# Substitutions in an antibody Fv against sporulation protein YqfC

Target, sporulation protein YqfC from Bacillota: MVGEKEGKRWQQVAADFFELPREIILDLPRLTLIGKMQCLLENHRGVIEYTSERVRIAVNDGEIVIRGESLVIRCLASEEISIDGTICSIHYEG

Starting Fv, numbered sequentially along the heavy (H:) and light (L:) chains, with target residues left unprefixed: VH: QVQLVQSGAEVKKPGASVKVSCKASGYTSTSLLIHWVRQAPGQRLEWMGDIFIDTGFTGYNQKFKGRVTITRDTSASTAYMELSSLRSEDTAVYYCARDKHASYPSWGQGTLVTVSS VL: DIVMTQSPLSLPVTPGEPASISCRSRQSLLHFVGINYLAWYLQKPGQSPQLLIYKASNRASGVPDRFSGSGSGTDFTLKISRVEAEDVGVYYCFQHYVPPHTFGGGTKLEIK

Predicted complex (target, then binder):
């Protein structure tokens, strides 16, 4: 049901509504959480570090650091990263 | 638009190592994720591991028991795959491929590695 | 490792006729955001694989619309509405959801 069209649809809607340049909005990281157990990060710039307690991911203007327990990267792709586990904190560090 | 060019074919003896290069060009992405995949004669494709060129972060298929090392040269946009302690079963074509949309739209031409006594 | 099983292993087809290839994964490839991390490749004789379908149903750039992918979870299908001579080769499904990423065993499509 959802795919590349669904992922880009929300970015385009935000850009149009706020009259922001589309290139800026489409380049921003987007984090989707399901409770404390799963997350998806889109528009990342690569993984820096991955352990069962911490995942560090480069983004356009800094890093996103996910801390927790039993963290597992499920999908690791150029545009998205899916992480399962017990997520304790998420920090946006710029 | 990404083009991947690999180093040439190699013939090795058991116990030796081989290092295959993969140079990327024509890309505009700020995040380049390169995978290594091999195919033994008559066999299915087999994922070996990957590397983010910019960060150097790697993932490996544990089947190779630490025999594979993937590295890069960021300034040359080149990834390398080194396979050590070669066995005759490692005779295969070794491919590099570029990740996009969790798939491989761009592949290198392949590098035949032959391991024979 | 997620085992990927394809059927049939060999698929002789008359030109102009449809073809259908099945891929089954031992574990679900469906992400909680509704994405199936399943791709299809064609490897023509003597060539590198070429991407046909990504995320189960999206055609890669330059792939003719006679190719379509469907399915979700553990069961996926690649269909060719009208087989042409240039479609000969081995078709592989591929999961990119859980490392190590794994390919199916392949389906050889040939003209009879």
């Amino acid at each position: 049901m959802v795919g590349e069209k669904e992922g880009k649809r929300w970015q385009q809607v935000a850009a149009d509504f706020f009259e922001l340049p589309r290139e800026i909005i489409l380049d921003l990281p987007r984090l989707t959480l399901i409770g404390k157990m799963q997350c998806l990060l889109e528009n990342h710039r690569g993984v820096i570090e991955y352990t069962s307690e911490r995942v560090r991911i480069a983004v356009n203007d800094g890093e996103i650091v996910i801390r927790g327990e039993s963290l597992v990267i499920r999908c690791l792709a150029s545009e998205e990263i899916s992480i399962d586990g017990t997520i304790c904190s998420i920090h946006y560090e710029g | 638009q990404v083009q991947l060019v690999q180093s040439g074919a190699e013939v090795k003896k058991p116990g030796a190592s081989v290092k295959v290069s993969c140079k990327a060009s024509g890309y505009t992405s700020t995040s380049l994720l390169i995978h290594w995949v091999r195919q033994a004669p008559g066999q299915r494709l087999e994922w070996m591991g990957d590397i983010f060129i910019d960060t150097g972060f790697t993932g490996y298929n544990q089947k190779f028991k630490g025999r594979v090392t993937i590295t890069r040269d960021t300034s040359a946009s080149t990834a390398y795959m080194e396979l050590s302690s070669l066995r005759s079963e490692d005779t295969a074509v070794y491919y590099c491929a570029r990740d996009k949309h969790a798939s491989y739209p761009s592949w290198g031409q392949g590098t035949l590695v032959t391991v024979s006594s | 490792d997620i085992v990927m099983t394809q059927s049939p292993l060999s698929l002789p087809v008359t030109p102009g006729e449809p073809a259908s290839i099945s891929c089954r994964s031992r574990q679900s490839l469906l992400h909680f955001v509704g994405i199936n991390y399943l791709a299809w490749y064609l490897q023509k004789p003597g060539q590198s694989p070429q991407l046909l379908i990504y995320k189960a149903s999206n055609r890669a750039s330059g792939v003719p619309d006679r190719f379509s992918g469907s399915g979700s979870g553990t069961d996926f299908t690649l269909k060719i509405s009208r087989v042409e001579a240039e479609d000969v080769g081995v078709y592989y499904c591929f999961q990119h959801y859980v490392p190590p990423h794994t390919f199916g065993g392949g389906t050889k499509l040939e003209i009879k």

Every structure and outcome described here is a computed prediction, and none has been measured.

1. Binding after L:K55H and L:Y97Q is predicted to be weaker than in the parent, the best design so far and here the starting Fv. L:K55 in CDR-L2 forms a salt bridge with E80, which the shorter, mostly neutral histidine loses. L:Y97 in CDR-L3 lies against R74 and makes a backbone-to-backbone hydrogen bond with C75, whereas glutamine only grazes both. Either loss could be responsible, and the parent stays.

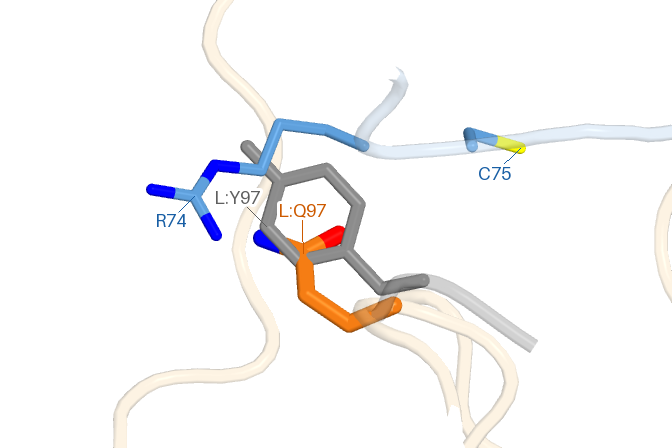
L:Y97Q beside R74 and C75, with the old side chain gray, the new one orange and target residues blue. Each close-up shows one of several predicted models, with close polar atoms joined by dashes; only those that persist from model to model count as bonds in the text.

2. There is reason to expect that L:F32L, L:Y37F and L:P99Q make binding neither stronger nor weaker. In CDR-L1, leucine at L:32 keeps I34 and Q38 but lets go of C39. Phenylalanine at L:37 still rests on C75 but lacks the hydroxyl that bonds to E80, so that bond seems dispensable in this combination. L:99 remains peripheral, and the parent is kept.

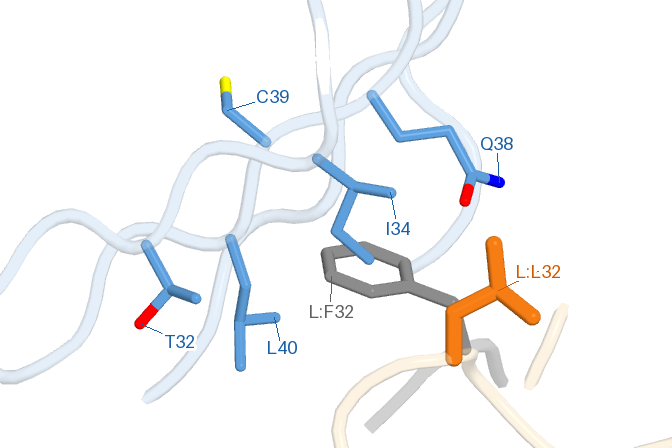
L:F32L beside I34, Q38 and C39.

3. The combination of H:F57L, L:F32M and L:G34L disfavors binding in the prediction. H:F57 in CDR-H2 spans V47, E49 and Y50, while leucine reaches only V47, and neighboring H:F52 and H:T55 both lose hold of that valine. The flexible methionine at L:32 spreads further, adding T32, L33 and L40, and L:34 has no lasting contact before or after. Light-chain gains apparently fail to offset a loosened CDR-H2, and the mutant is dropped.

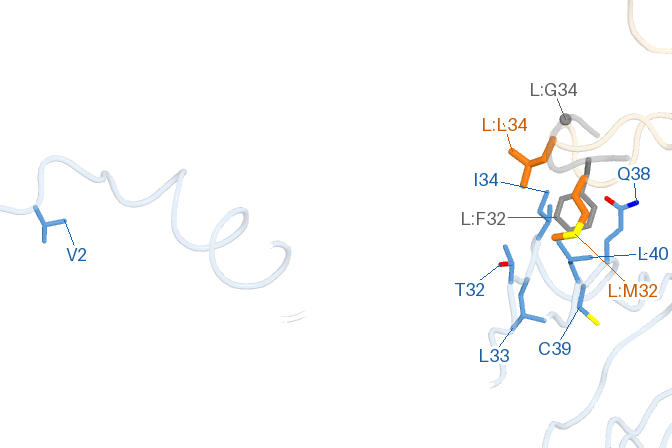
L:F32M and L:G34L with T32, L33, I34, Q38, C39 and L40.

4. Modeling suggests that, upon H:L33I and H:D99E, the binder loses affinity. Isoleucine in CDR-H1 touches A77 and S78 just as leucine does. H:D99 in CDR-H3 fits closely against the same pair, bonding to S78 through both its side chain and its backbone. The longer glutamate keeps the side-chain bonds but loses the backbone one and the close fit to S78. Spacing may matter more than charge here, and the parent stands.

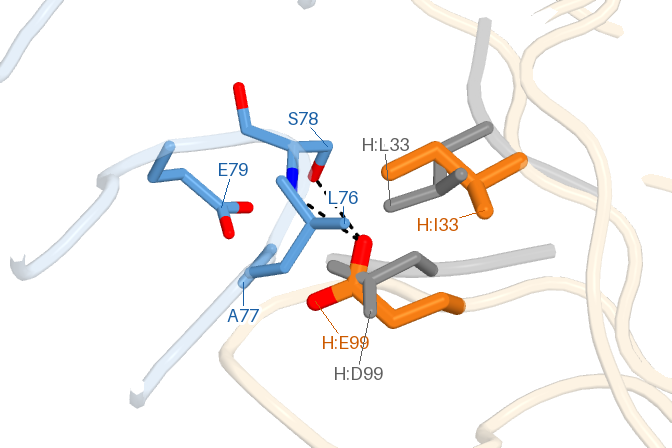
H:L33I and H:D99E beside A77, S78 and E79.

5. Binding after H:F52T, H:F57K and L:G34I is predicted to be far weaker. In the parent, H:F52 covers H44, G46, V47 and L76, with H:F57 alongside. The mutant cannot be placed reliably on the target, so its contacts are unknown. Trading two aromatic rings for a small polar group and a charge plausibly uncovers this largely nonpolar patch, although isoleucine may also strain CDR-L1. All three are discarded.

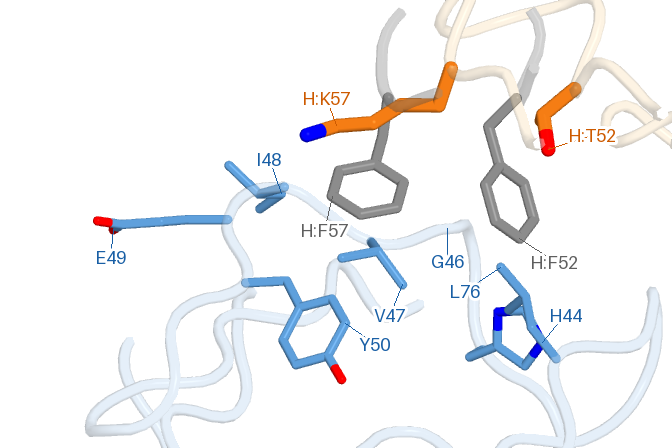
H:F52T and H:F57K with H44, G46, V47, Y50 and L76.

6. There is reason to expect that H:L33E, L:F32Q and L:H96Q make binding weaker. Glutamate at H:33 gains a hydrogen bond to the S78 backbone but brings another negative charge toward an acidic loop. Glutamine at L:32 only skims I34 and Q38, where the ring sat firmly, and glutamine at L:96 loses the histidine's bond to the L76 backbone. Polar groups seem a poor exchange for nonpolar contact here, and the parent remains.

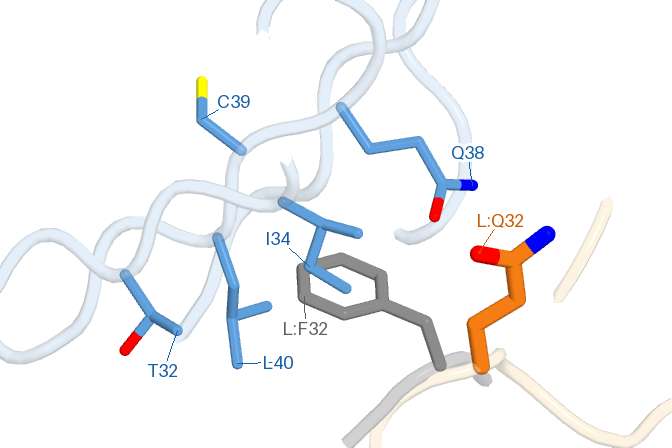
L:F32Q beside I34, Q38 and C39.

7. Introducing H:F57W and L:F32W favors binding in the prediction. Tryptophan at H:57 keeps V47 and Y50 and exchanges E49 for the hydrophobic L76. At L:32 it keeps I34, Q38 and C39, extends to L40 as L:H31 leaves it, and hydrogen-bonds to D84. The larger rings probably bury more nonpolar surface, though their contributions cannot be separated. This mutant becomes the parent.

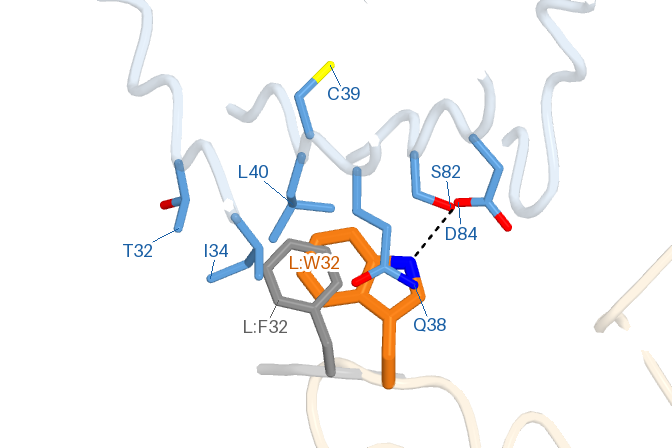
L:F32W with I34, Q38, C39, L40 and D84.

8. Modeling suggests that, upon H:K100H and L:Y97L, the binder loses affinity. H:K100 forms a salt bridge with E79 in the starting Fv but only brushes it in this parent, whereas histidine rests against E79 and hydrogen-bonds to it. L:97 stays marginal to R74 and C75 as either residue. The contacts do not explain the decline, and neither substitution is kept.

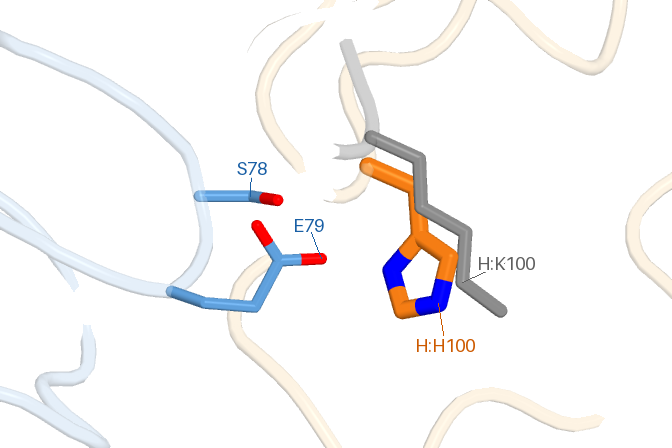
H:K100H beside S78 and E79.

9. Binding after H:D54N and L:V33Y is predicted to be stronger. H:D54 hardly meets R45, while asparagine, whose amide can donate a hydrogen bond, engages that residue's backbone. H:T30 also gains a bond to R45. On the light chain, tyrosine settles against L40, which valine only grazes. These gains seem to outweigh losing the L:W32 bond to D84 and the H:L33 contact with S78. Both substitutions carry forward.

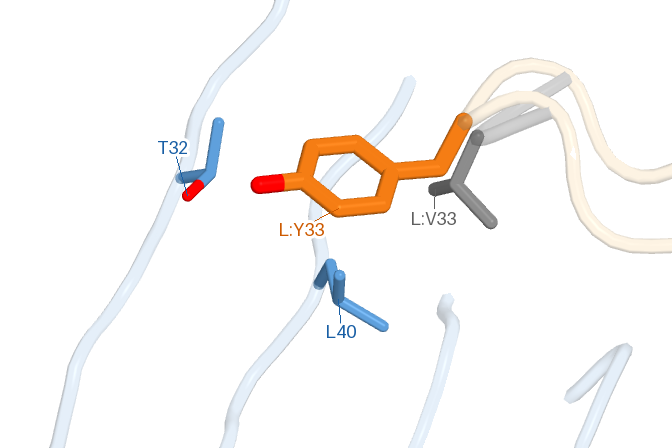
L:V33Y beside T32 and L40.

10. There is reason to expect that L:Y97R and L:V98A leave binding about the same. Arginine adds a hydrogen bond to the R74 backbone, where tyrosine makes only glancing contact, but placing like charges together may cancel the benefit. Valine and alanine at L:98 are equally peripheral to R74. The parent is retained.

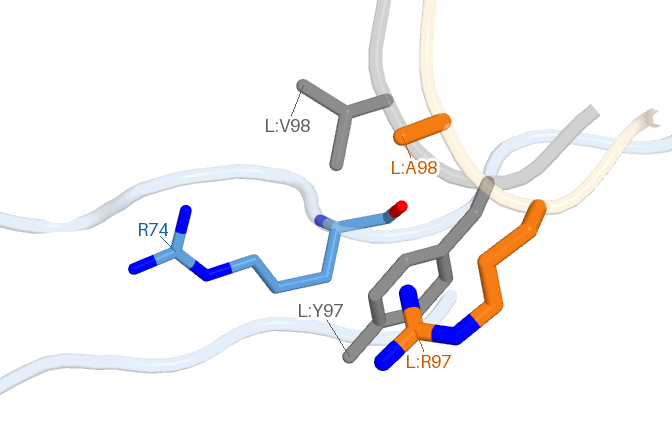
L:Y97R and L:V98A beside R74.

11. Pairing H:D99E with H:K100L disfavors binding in the prediction. Glutamate again gives up the backbone bond and snug contact with S78. It no longer sits close to the like charge of E79, and leucine now leans on E79, yet neither compensates. The echo of mutant 4 points toward aspartate's shorter reach, although removing lysine's charge may also count. The parent is unchanged.

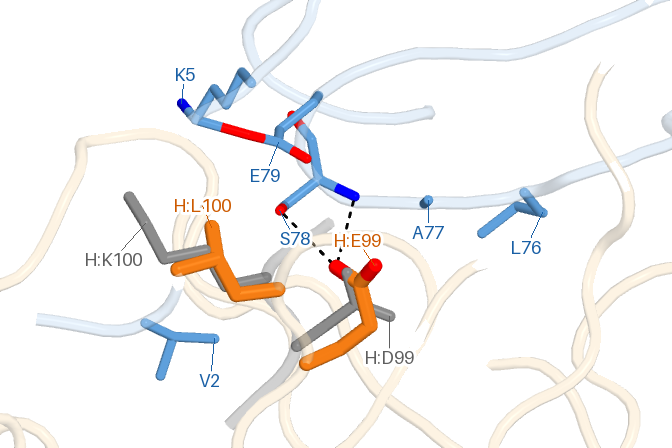
H:D99E and H:K100L beside A77, S78 and E79.

12. Modeling suggests that, upon H:L33V and L:Y97K, the binder loses a great deal of affinity. The shorter valine touches S78 instead of A77, and lysine, like tyrosine, only skirts R74 and C75. Such small contact changes do not account for so large a drop. Charge alone is also a doubtful explanation, since mutant 10 tolerates arginine at L:97. The mutant is set aside.

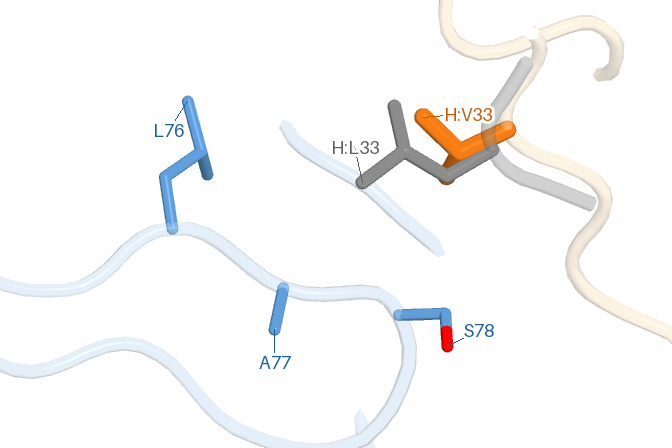
H:L33V beside L76, A77 and S78.

13. Binding after H:D99V, L:Y37L and L:V98W is predicted to be far weaker. No dependable bound arrangement emerges, so any explanation rests on the parent's contacts. Valine cannot make aspartate's side-chain bonds to S78, leucine removes the ring lying against C75 and E80, and tryptophan adds bulk near R74. Any of these could disturb the interface, and none is adopted.

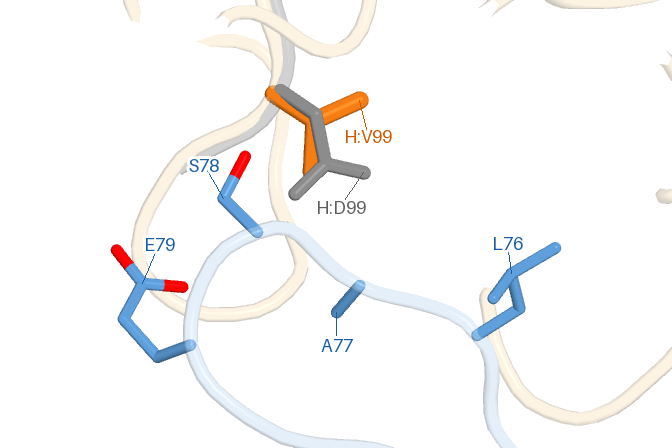
H:D99V with A77, S78 and E79, the mutant overlaid on the parent's pose.

14. There is reason to expect that H:W57F, L:H31Y and L:Y33W make binding stronger. Phenylalanine returns to H:57, keeping V47 and Y50 but releasing L76. Tyrosine at L:31 abandons histidine's hydrogen bond to S82, lies along R74 and C75, and bonds to the C75 backbone. Tryptophan at L:33 now covers C75 and S82 as well as L40, while L:W32 withdraws from Q38 and C39. The aromatic residues of CDR-L1 appear to share this surface more effectively, and the mutant becomes the parent.

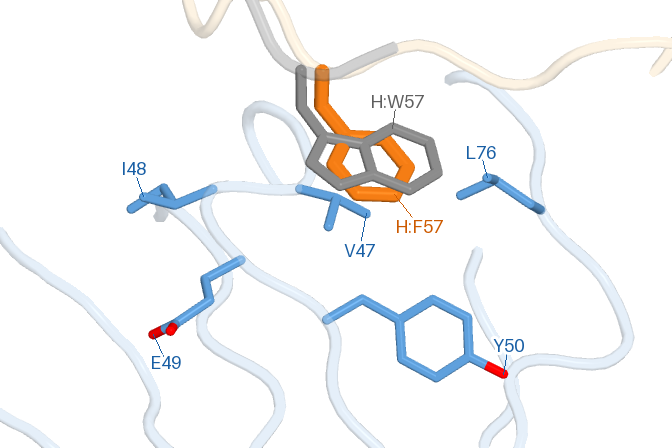
H:W57F with V47, Y50 and L76.

15. Combining L:Y31H, L:W32F and L:Y97F strongly disfavors binding in the prediction. Histidine goes back to S82, giving up R74 and C75, and L:W33 also loses C75. Phenylalanine at L:32 holds I34 and Q38 but misses T32 and L40, while L:97 stays marginal. The two reversions probably undo the cooperative fit of CDR-L1, so the parent is kept.

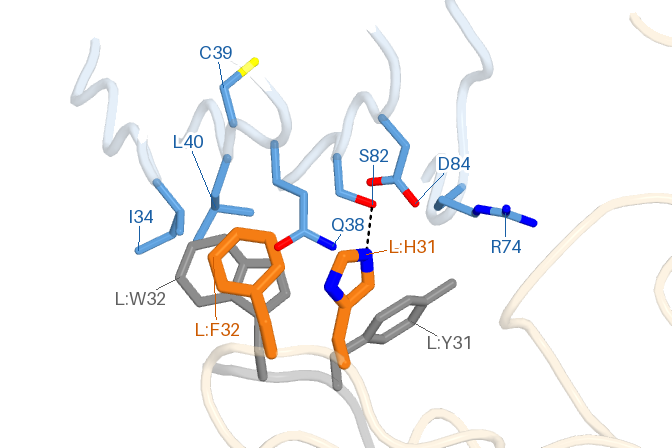
L:Y31H and L:W32F with I34, Q38, L40, R74 and S82.

16. Modeling suggests that, upon H:T30V, L:W33F and L:P99T, the binder loses much of its affinity. The smaller ring at L:33 touches T32 and L40 but no longer C75 or S82, and L:Y31 loses both its contact and its hydrogen bond with C75. H:30 and L:99 lose only faint contacts, with R45 and R74 respectively. Uncovering C75 is a plausible cause, though losing proline could also loosen CDR-L3. The parent stays.

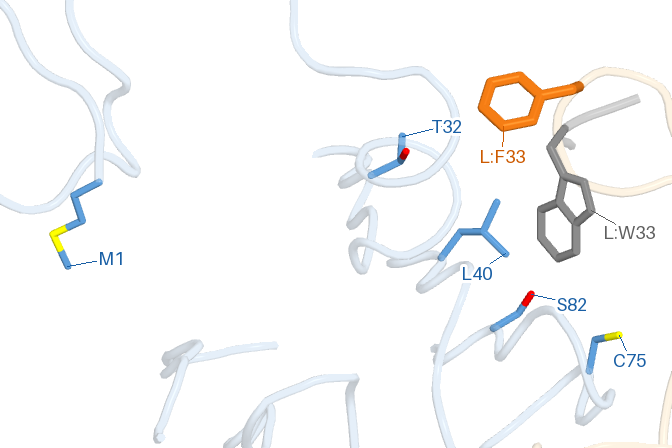
L:W33F with T32, L40, C75 and S82.

The best design is mutant 14, which carries H:D54N, L:H31Y, L:F32W and L:V33W relative to the starting Fv. It is predicted to bind far better than that design, through a confidently modeled interface.

Final sequence: VH: QVQLVQSGAEVKKPGASVKVSCKASGYTSTSLLIHWVRQAPGQRLEWMGDIFINTGFTGYNQKFKGRVTITRDTSASTAYMELSSLRSEDTAVYYCARDKHASYPSWGQGTLVTVSS VL: DIVMTQSPLSLPVTPGEPASISCRSRQSLLYWWGINYLAWYLQKPGQSPQLLIYKASNRASGVPDRFSGSGSGTDFTLKISRVEAEDVGVYYCFQHYVPPHTFGGGTKLEIK

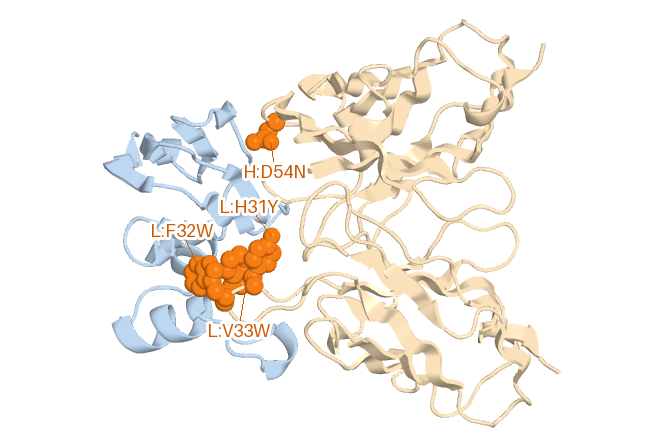
The final complex, with the target pale blue, the binder pale orange and side chains that differ from the start as orange spheres.

Against YqfC, the predictions favor large aromatic side chains in CDR-L1: tyrosine at L:31 along R74 and C75, tryptophan at L:32 over T32, I34 and L40, and tryptophan at L:33 across L40, C75 and S82. They also favor rings on the patch around V47, with phenylalanine at H:52 and phenylalanine or tryptophan at H:57, alongside asparagine at H:54 reaching the R45 backbone. The A77 to E79 loop suits leucine at H:33 and the short aspartate at H:99. L:K55 and L:Y37 meet E80, although the tyrosine hydroxyl appears optional.

The predictions argue against shrinking the final CDR-L1 rings, putting nonaromatic residues at H:52 or H:57, replacing H:L33 or H:D99, and removing the positive charge at L:55. Extra hydrogen bonds at H:100 or L:97 bring no evident gain. Because every mutant combines substitutions, these preferences are inferences from groups of changes.